# Mutating an antibody Fv against a CsbD-like domain-containing protein

The target is a CsbD-like domain-containing protein, and the binder is an antibody Fv.

Target sequence: MNWDQVEGKWKEMSGNIKAKWGDLTDQELTELDGNREALEGKIQAKYGKTKEQAKQEVDDFLNGN

Starting design: VH: QVQLVQSGAEVKKPGSSVKVSCKASGGSLSNHRISWVRQAPGQGLEWMGWIWPVVEITNYAQKFQGRVIITADESSNTAYMELNSLKSEDTAVYYCAKNMSPGEVSRGSSTGGILDIWGQGTMVTVSS VL: DIVLTQTPLSLPVSLGDQASISCRSSQSLVDSNGNSNLHWYLQKPGQSPKLLIYKVSNRASGVPDRFSGSGSGTDFTLKISRVEAEDLGVYFCSQKLRNGPLTFGAGTKLELK

Co-folded model of the target and the binder:
Amino acid sequence: MNWDQVEGKWKEMSGNIKAKWGDLTDQELTELDGNREALEGKIQAKYGKTKEQAKQEVDDFLNGN
Amino acid sequence: QVQLVQSGAEVKKPGSSVKVSCKASGGSLSNHRISWVRQAPGQGLEWMGWIWPVVEITNYAQKFQGRVIITADESSNTAYMELNSLKSEDTAVYYCAKNMSPGEVSRGSSTGGILDIWGQGTMVTVSS
Amino acid sequence: DIVLTQTPLSLPVSLGDQASISCRSSQSLVDSNGNSNLHWYLQKPGQSPKLLIYKVSNRASGVPDRFSGSGSGTDFTLKISRVEAEDLGVYFCSQKLRNGPLTFGAGTKLELK
């Protein structure tokens, strides 16, 4: 998967990301600014996920899940 | 409510290519993932791949890797599936279908395998 | 690839019968959230497939409550409590798990005796 494509379209992707992870706020998405590791960190913190679970959820999201 | 309308039936010779269109109305194509699924006469359903137009990410079934090209044009709200090097075994009805959006299911659940809106289908006949 | 095996392949019924269709997966369909990712479609004669049930037991919009789904892991069942003429056609189960391909069962044809 090519995260560079998501990073380059970060504002356009914000709606999709909020639909998947509804606890993320608009301010948080702006602060993340396409940083994958930061997104994974927010998933861990807000959803009580492990590092590996958060990585897997982002991978699944990119693979059409 | 999104609707998907596909281009008309085509008759092709072996070795040629076909490009089927799938125009969305009632919503933007870029907000959705679009899958392509085919069905040979009297047979079951076979997934070919999908595109996520907003990021232009594609995923192809291994069987079609190297022969299929799935694209989208946001300005015309249309997705396309091109299948090259056609064989008689490629005779089928080709469907586009929209994946269900994550916001329509439980938080954190995958929706990538759920095709909630389908086009009417496009018959492609490959004959010598 | 995950193989889905549907039984029976043909199910003759009379109108008003209860019908039951099985789908078995070669691997567990449970995701990281504990949900089973098994879905059902109905393809009526001459029509496109239509989503009937998603994630085992959730009816799609407009699907009557005589349709119900159950199961978990590898074994799943679609039931129709009272078959009506509009229910005739081919039923497909499907799945997609993680980065694997979307796959379908071979279909079960629900037809009149």

The site combines helical residues from Gln5 to Lys20 and from Gln56 to Asn63 with the loop residues Lys49, Gly64 and Asn65. The prefixes H: and L: mark the binder's heavy and light chains, each numbered sequentially; unprefixed residues belong to the target. All structures and binding changes are computed, not measured.

## Step 1

H:G112V/L:S32T/L:R98Y comes out behind the starting design in the prediction. Originally, H:Gly112 forms a backbone hydrogen bond with Gly64, L:Arg98 rests against Asp60, and L:Ser32 grazes Glu57. The variant has no reliable pose, so crowding by valine and loss of a favorable charge are only possible explanations.

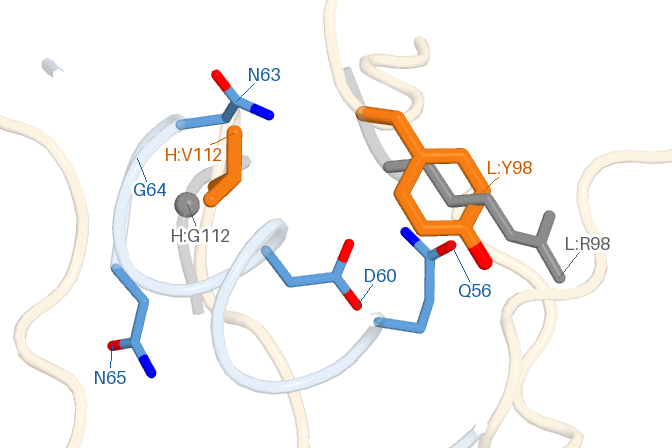
L:R98Y and H:G112V near Asp60, Gly64 and Asn65, with old side chains gray, new ones orange and target residues blue. Throughout, dashed lines are the polar contacts of just the one model drawn; the text goes by what most predictions agree on, which may be fewer bonds.

## Step 2

With H:R33Y/H:V55I, predicted affinity decreases. H:Arg33 hydrogen-bonds to the Phe61 backbone, while H:Val55 lies against Gln5, Val6, Lys9 and Met13. Tyrosine may fail to reproduce arginine's bond, but the new contacts are uncertain.

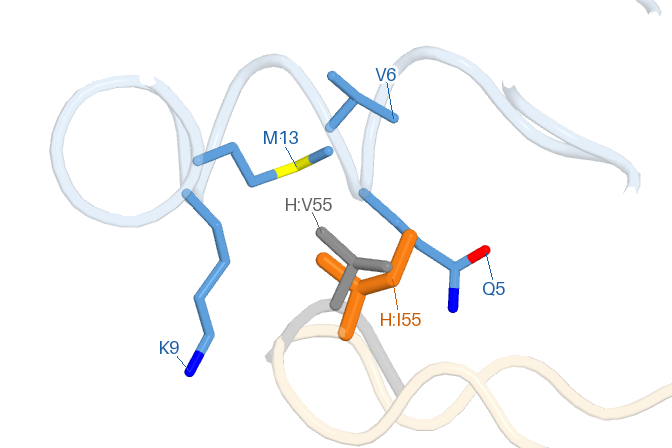
H:V55I beside Gln5, Val6, Lys9 and Met13.

## Step 3

H:V54I/H:V55I leaves predicted affinity about the same and is not kept. H:Ile54 packs against Glu12 and Met13, which valine only brushes, and H:Ile55 keeps the existing contacts. The added nonpolar bulk brings no evident gain here.

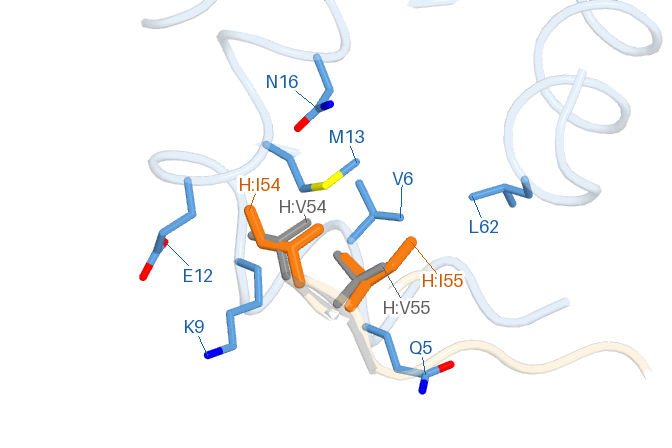
H:V54I and H:V55I with Gln5, Val6, Glu12 and Met13.

## Step 4

H:W52Y/H:S109Q comes out roughly level in the prediction and is set aside. H:Tyr52 retains packing with Met13, Asn16 and Phe61 and adds a hydrogen bond to Asn16; H:Gln109 keeps the backbone bond to Lys20. Elsewhere, new bonds to Lys46 and Asn65 may be offset by those lost to Gln5 and Gly64.

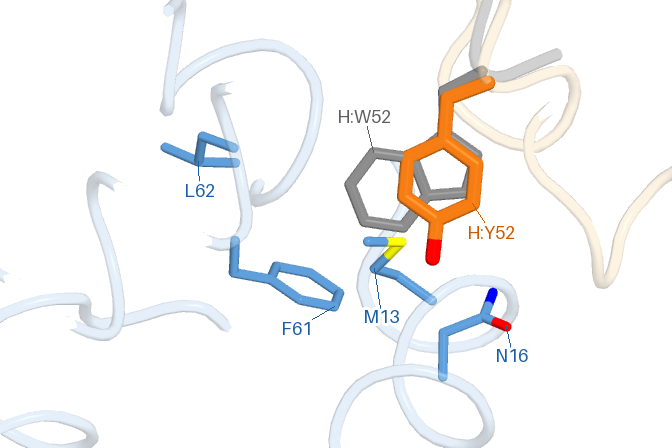
H:W52Y among Met13, Asn16, Phe61 and Leu62.

## Step 5

The calculation is largely indifferent to H:E56A/H:G108R, so the working design stands. H:Ala56 preserves the bond to Gln5, which uses the binder's backbone. Unlike glycine, H:Arg108 reaches Trp21 and Tyr47 and forms a salt bridge with Glu57. Repulsion from Lys49 and the loss of neighboring residues' contacts with Lys20 may cancel those gains.

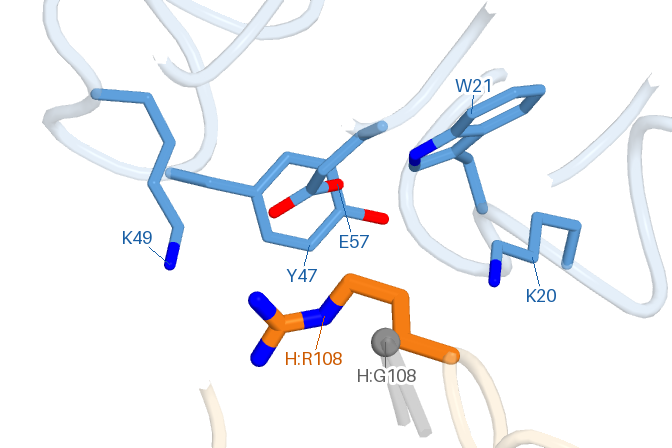
H:G108R with Lys20, Trp21, Tyr47, Lys49 and Glu57.

## Step 6

H:I57L/H:G112L is disfavored by the calculation. H:Ile57 contacts Met1 and Gln5, and H:Gly112 bonds to Gla64's backbone; neither leucine can be placed with confidence. As in step 1, a side chain at H:112 may obstruct that close approach.

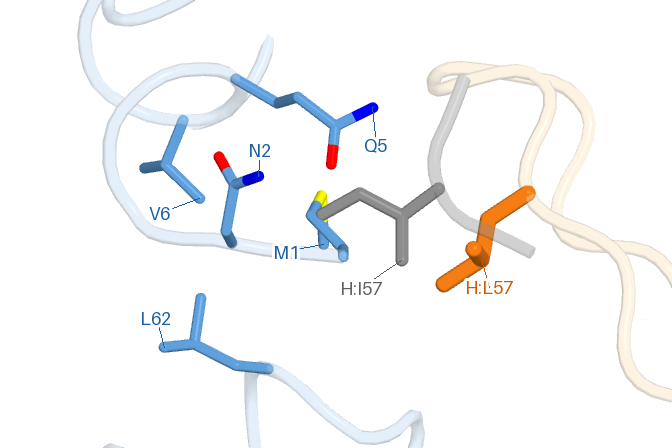
H:I57L near Met1, Gln5 and Leu62.

## Step 7

Predicted affinity decreases with H:R107L/H:S110I/L:N33F. Hydrophobic groups replace H:Arg107, which pairs with Asp23, H:Ser110, which touches Asn65, and L:Asn33, which hydrogen-bonds to Lys49. They plausibly suit these polar partners poorly, although no dependable structure shows this.

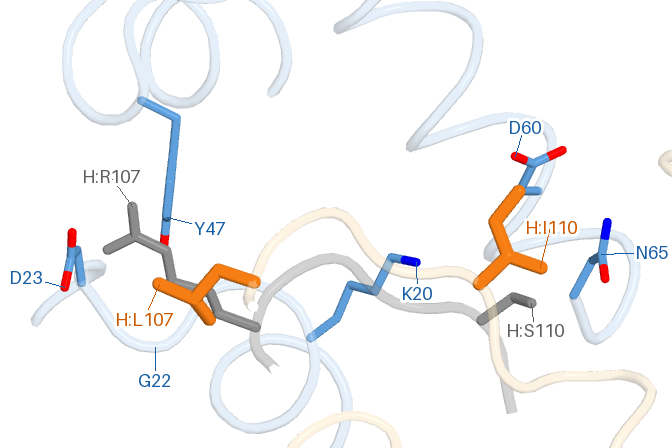
H:R107L and H:S110I with Asp23, Tyr47 and Asn65.

## Step 8

H:R33Y/H:S110R/H:G113N comes out behind in the prediction. All three original residues sit by the target's C-terminal Gly64 or Asn65, with H:Arg33 also bonding to Phe61. The variant's placement is unresolved, but larger residues at H:110 and H:113 could crowd this tail.

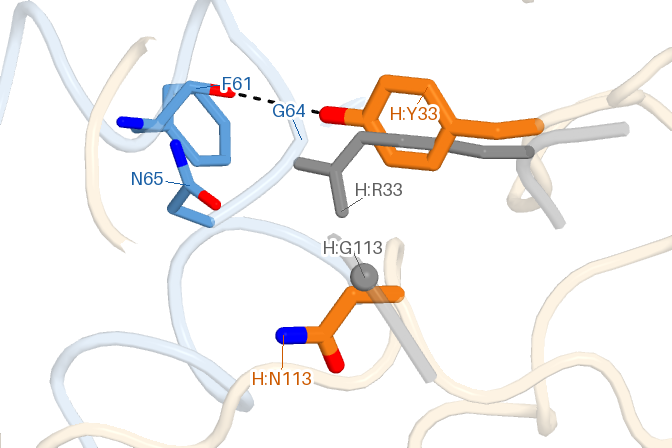
H:R33Y and H:G113N around Phe61, Gly64 and Asn65.

## Step 9

The calculation disfavors H:G113A/L:R98E/L:N99D. In the working design, H:Gly113 skims Gly64, L:Arg98 meets Asp60, and L:Asn99 meets Asn63. Acidic side chains near Asp60 may be repelled, though the model offers no trustworthy arrangement.

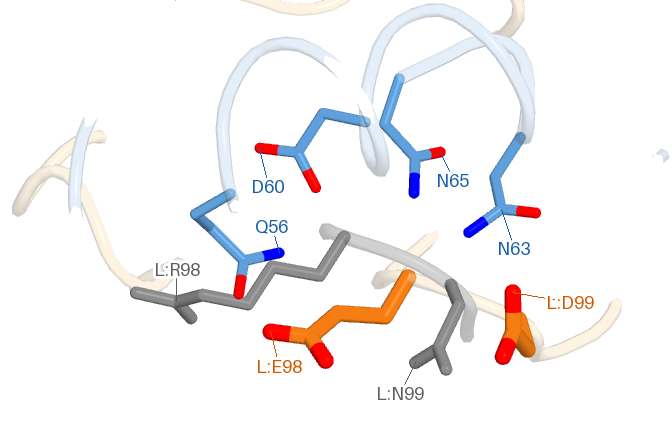
L:R98E and L:N99D near Asp60, Asn63 and Asn65.

## Step 10

For H:N31H/H:R33M, predicted affinity decreases. H:Asn31 has only marginal contact with Asn16, whereas H:Arg33 donates a hydrogen bond to Phe61 that methionine cannot supply. That loss is a plausible cause, but the variant's geometry is uncertain.

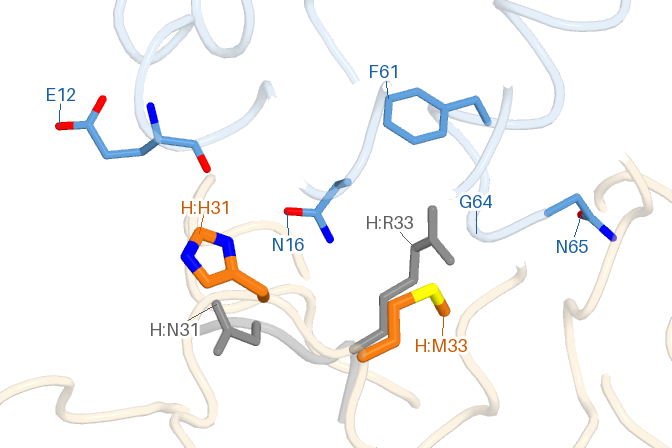
H:N31H and H:R33M with Asn16, Phe61 and Gly64.

## Step 11

H:V55I/L:L97K comes out ahead in the prediction and becomes the working design. H:Ile55 keeps valine's partners, and L:Lys97, like leucine, only grazes Asn65. Elsewhere, packing on Met13 and Leu62 grows and H:Ser110 bonds to the Asn65 backbone, while H:Glu56 and H:Ser109 lose their backbone bonds. The mutated residues' own contacts do not explain the gain.

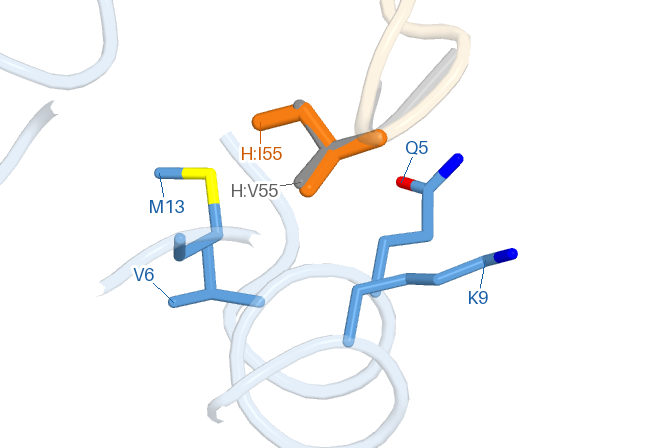
H:V55I against Gln5, Val6, Lys9 and Met13.

## Step 12

With H:E56Y/H:P102S, predicted affinity decreases sharply. H:Glu56 by now scarcely contacts Gln5, while H:Pro102 leans on Lys20. Serine may sacrifice that packing and loosen CDR-H3, but no reliable complex emerges, and the tyrosine could also contribute.

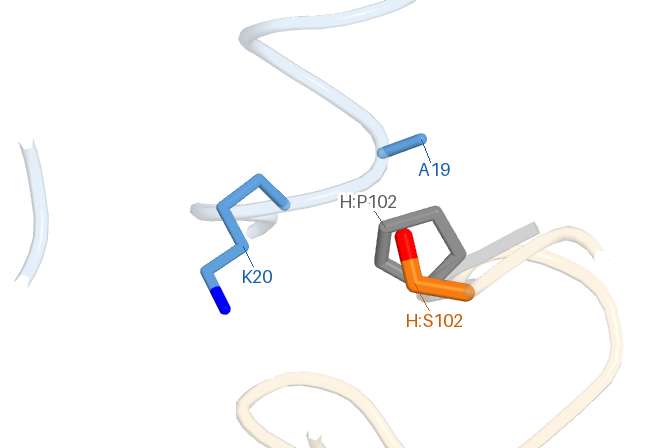
H:P102S beside Ala19 and Lys20.

## Step 13

H:W52F/H:I57K/L:N99G is favored by the calculation and is carried forward. The smaller H:Phe52 keeps Met13 and Asn16 but releases Phe61 and Leu62. H:Lys57 packs against Leu62 instead of Met1 and Gln5, and L:Gly99 gives up side-chain bonds to Asn63 and Asn65 while keeping its backbone bond to Asn65. Lysine's long chain may compensate for the smaller ring, but the contacts do not clearly account for the improvement.

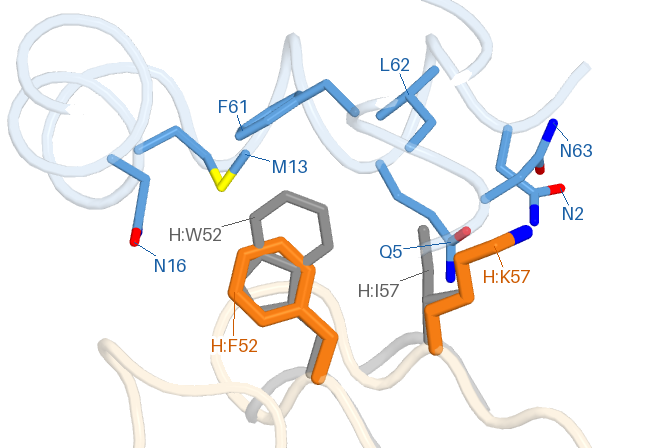
H:W52F and H:I57K with Gln5, Met13, Asn16 and Leu62.

## Step 14

H:K57I/H:G112R/L:G99D comes out far behind in the prediction. It removes the lysine on Leu62 and replaces two glycines at the target's tail with charged residues. Crowding there would fit steps 1 and 6, although the binding mode is undetermined.

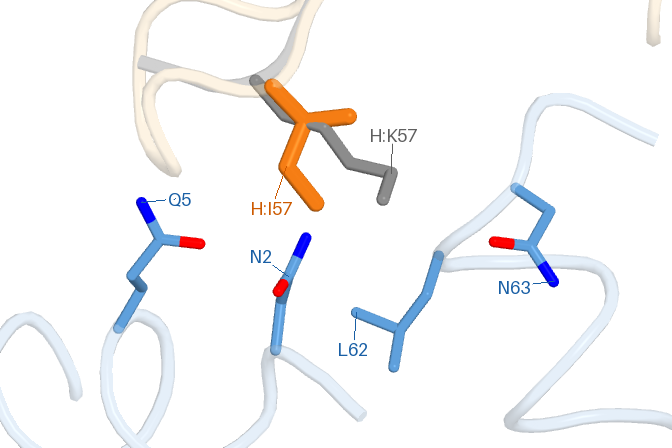
H:K57I, laid onto the earlier design's pose, near Gln5, Leu62 and Asn63.

## Step 15

Predicted affinity increases with H:S30K/H:V54I/H:R107G, and all three mutations are kept. H:Lys30 forms a salt bridge with Glu12, where serine has no stable contact, and H:Asn31 gains a bond to Asn16. H:Ile54 still packs against Glu12 and Met13. The new polar contacts may outweigh losing H:Arg107's contacts with Asp23 and Tyr47 and bringing H:Glu74 near the like-charged Glu12.

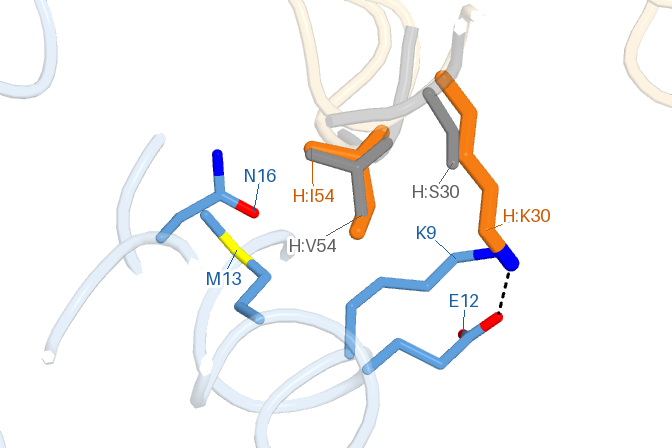
H:S30K and H:V54I with Lys9, Glu12, Met13 and Asn16.

## Step 16

H:R33Y/H:F52W/H:K57H is strongly disfavored by the calculation. The replaced residues supply the bond to Phe61, packing on Met13, and contacts with Leu62 and Asn63, respectively. The variant cannot be confidently positioned, but losing H:Arg33 again accompanies a decline.

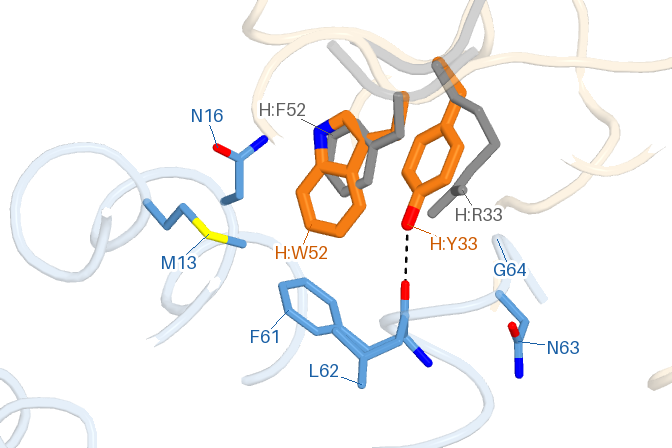
H:R33Y and H:F52W near Met13, Phe61 and Gly64.

## Step 17

H:F52W/H:G103A comes out behind in the prediction. H:Trp52 extends packing from Met13 to Asn16, Phe61 and Leu62, and H:Ala103 turns a glancing contact with Ala19 into packing and a backbone bond. H:Asn31 loses its bond to Asn16, which may contribute, but the contacts explain the result poorly.

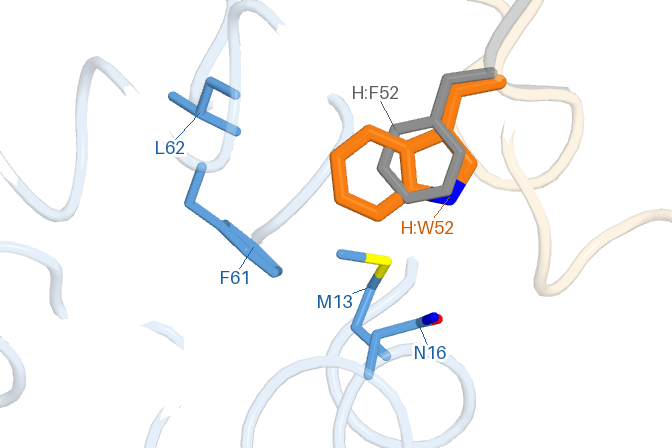
H:F52W among Met13, Asn16, Phe61 and Leu62.

## Step 18

H:F52W/H:G103A/H:E104Y roughly ties the working design in the prediction and is not adopted. Tryptophan again broadens packing, alanine engages Ala19, and the H:Asn31 bond is lost. Comparison with step 17 suggests that H:E104Y offsets the deficit, perhaps indirectly, since neither residue at H:104 steadily contacts the target.

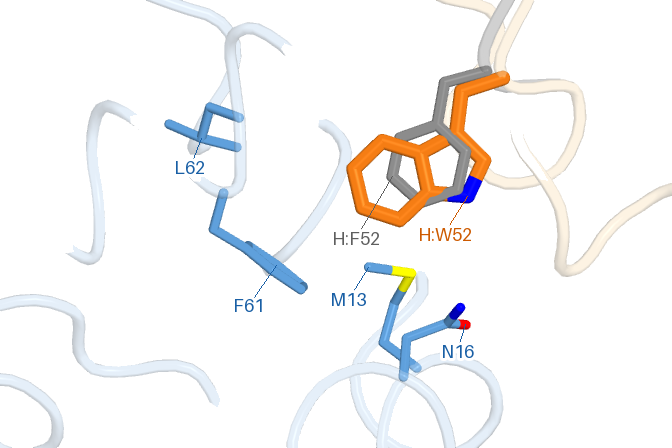
H:F52W with Met13, Asn16, Phe61 and Leu62.

## The final design and what the target wants

The best design comes from step 15 and carries H:S30K/H:W52F/H:V54I/H:V55I/H:I57K/H:R107G/L:L97K/L:N99G. It comes out far ahead of the start in the prediction, with a moderately confident interface.

Final design: VH: QVQLVQSGAEVKKPGSSVKVSCKASGGSLKNHRISWVRQAPGQGLEWMGWIFPIIEKTNYAQKFQGRVIITADESSNTAYMELNSLKSEDTAVYYCAKNMSPGEVSGGSSTGGILDIWGQGTMVTVSS VL: DIVLTQTPLSLPVSLGDQASISCRSSQSLVDSNGNSNLHWYLQKPGQSPKLLIYKVSNRASGVPDRFSGSGSGTDFTLKISRVEAEDLGVYFCSQKKRGGPLTFGAGTKLELK

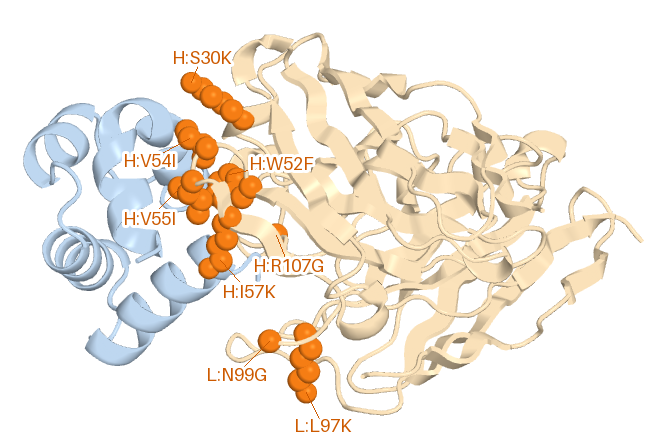
The whole final complex, with the target pale blue, the binder pale orange and side chains that differ from the start as orange spheres.

The predictions favor a hydrophobic patch over Met13, formed by H:Phe52, H:Ile54 and H:Ile55, surrounded by basic and polar residues. H:Lys30 pairs with Glu12, L:Arg98 pairs with Asp60, and H:Asn31 bonds to Asn16. H:Arg33, H:Lys57, H:Ser110 and L:Lys96 hydrogen-bond to the segment from Phe61 to Asn65.

The calculation disfavors variants that replace H:Arg33 or H:Pro102, enlarge H:Ser110, H:Gly112 or H:Gly113, or put acids at L:98 or L:99. Because these mutations come in groups, their individual roles remain inferences. Overall, the predictions favor nonpolar packing on the first helix, positive charge facing Glu12 and Asp60, and small CDR-H3 residues that leave room for the target's tail.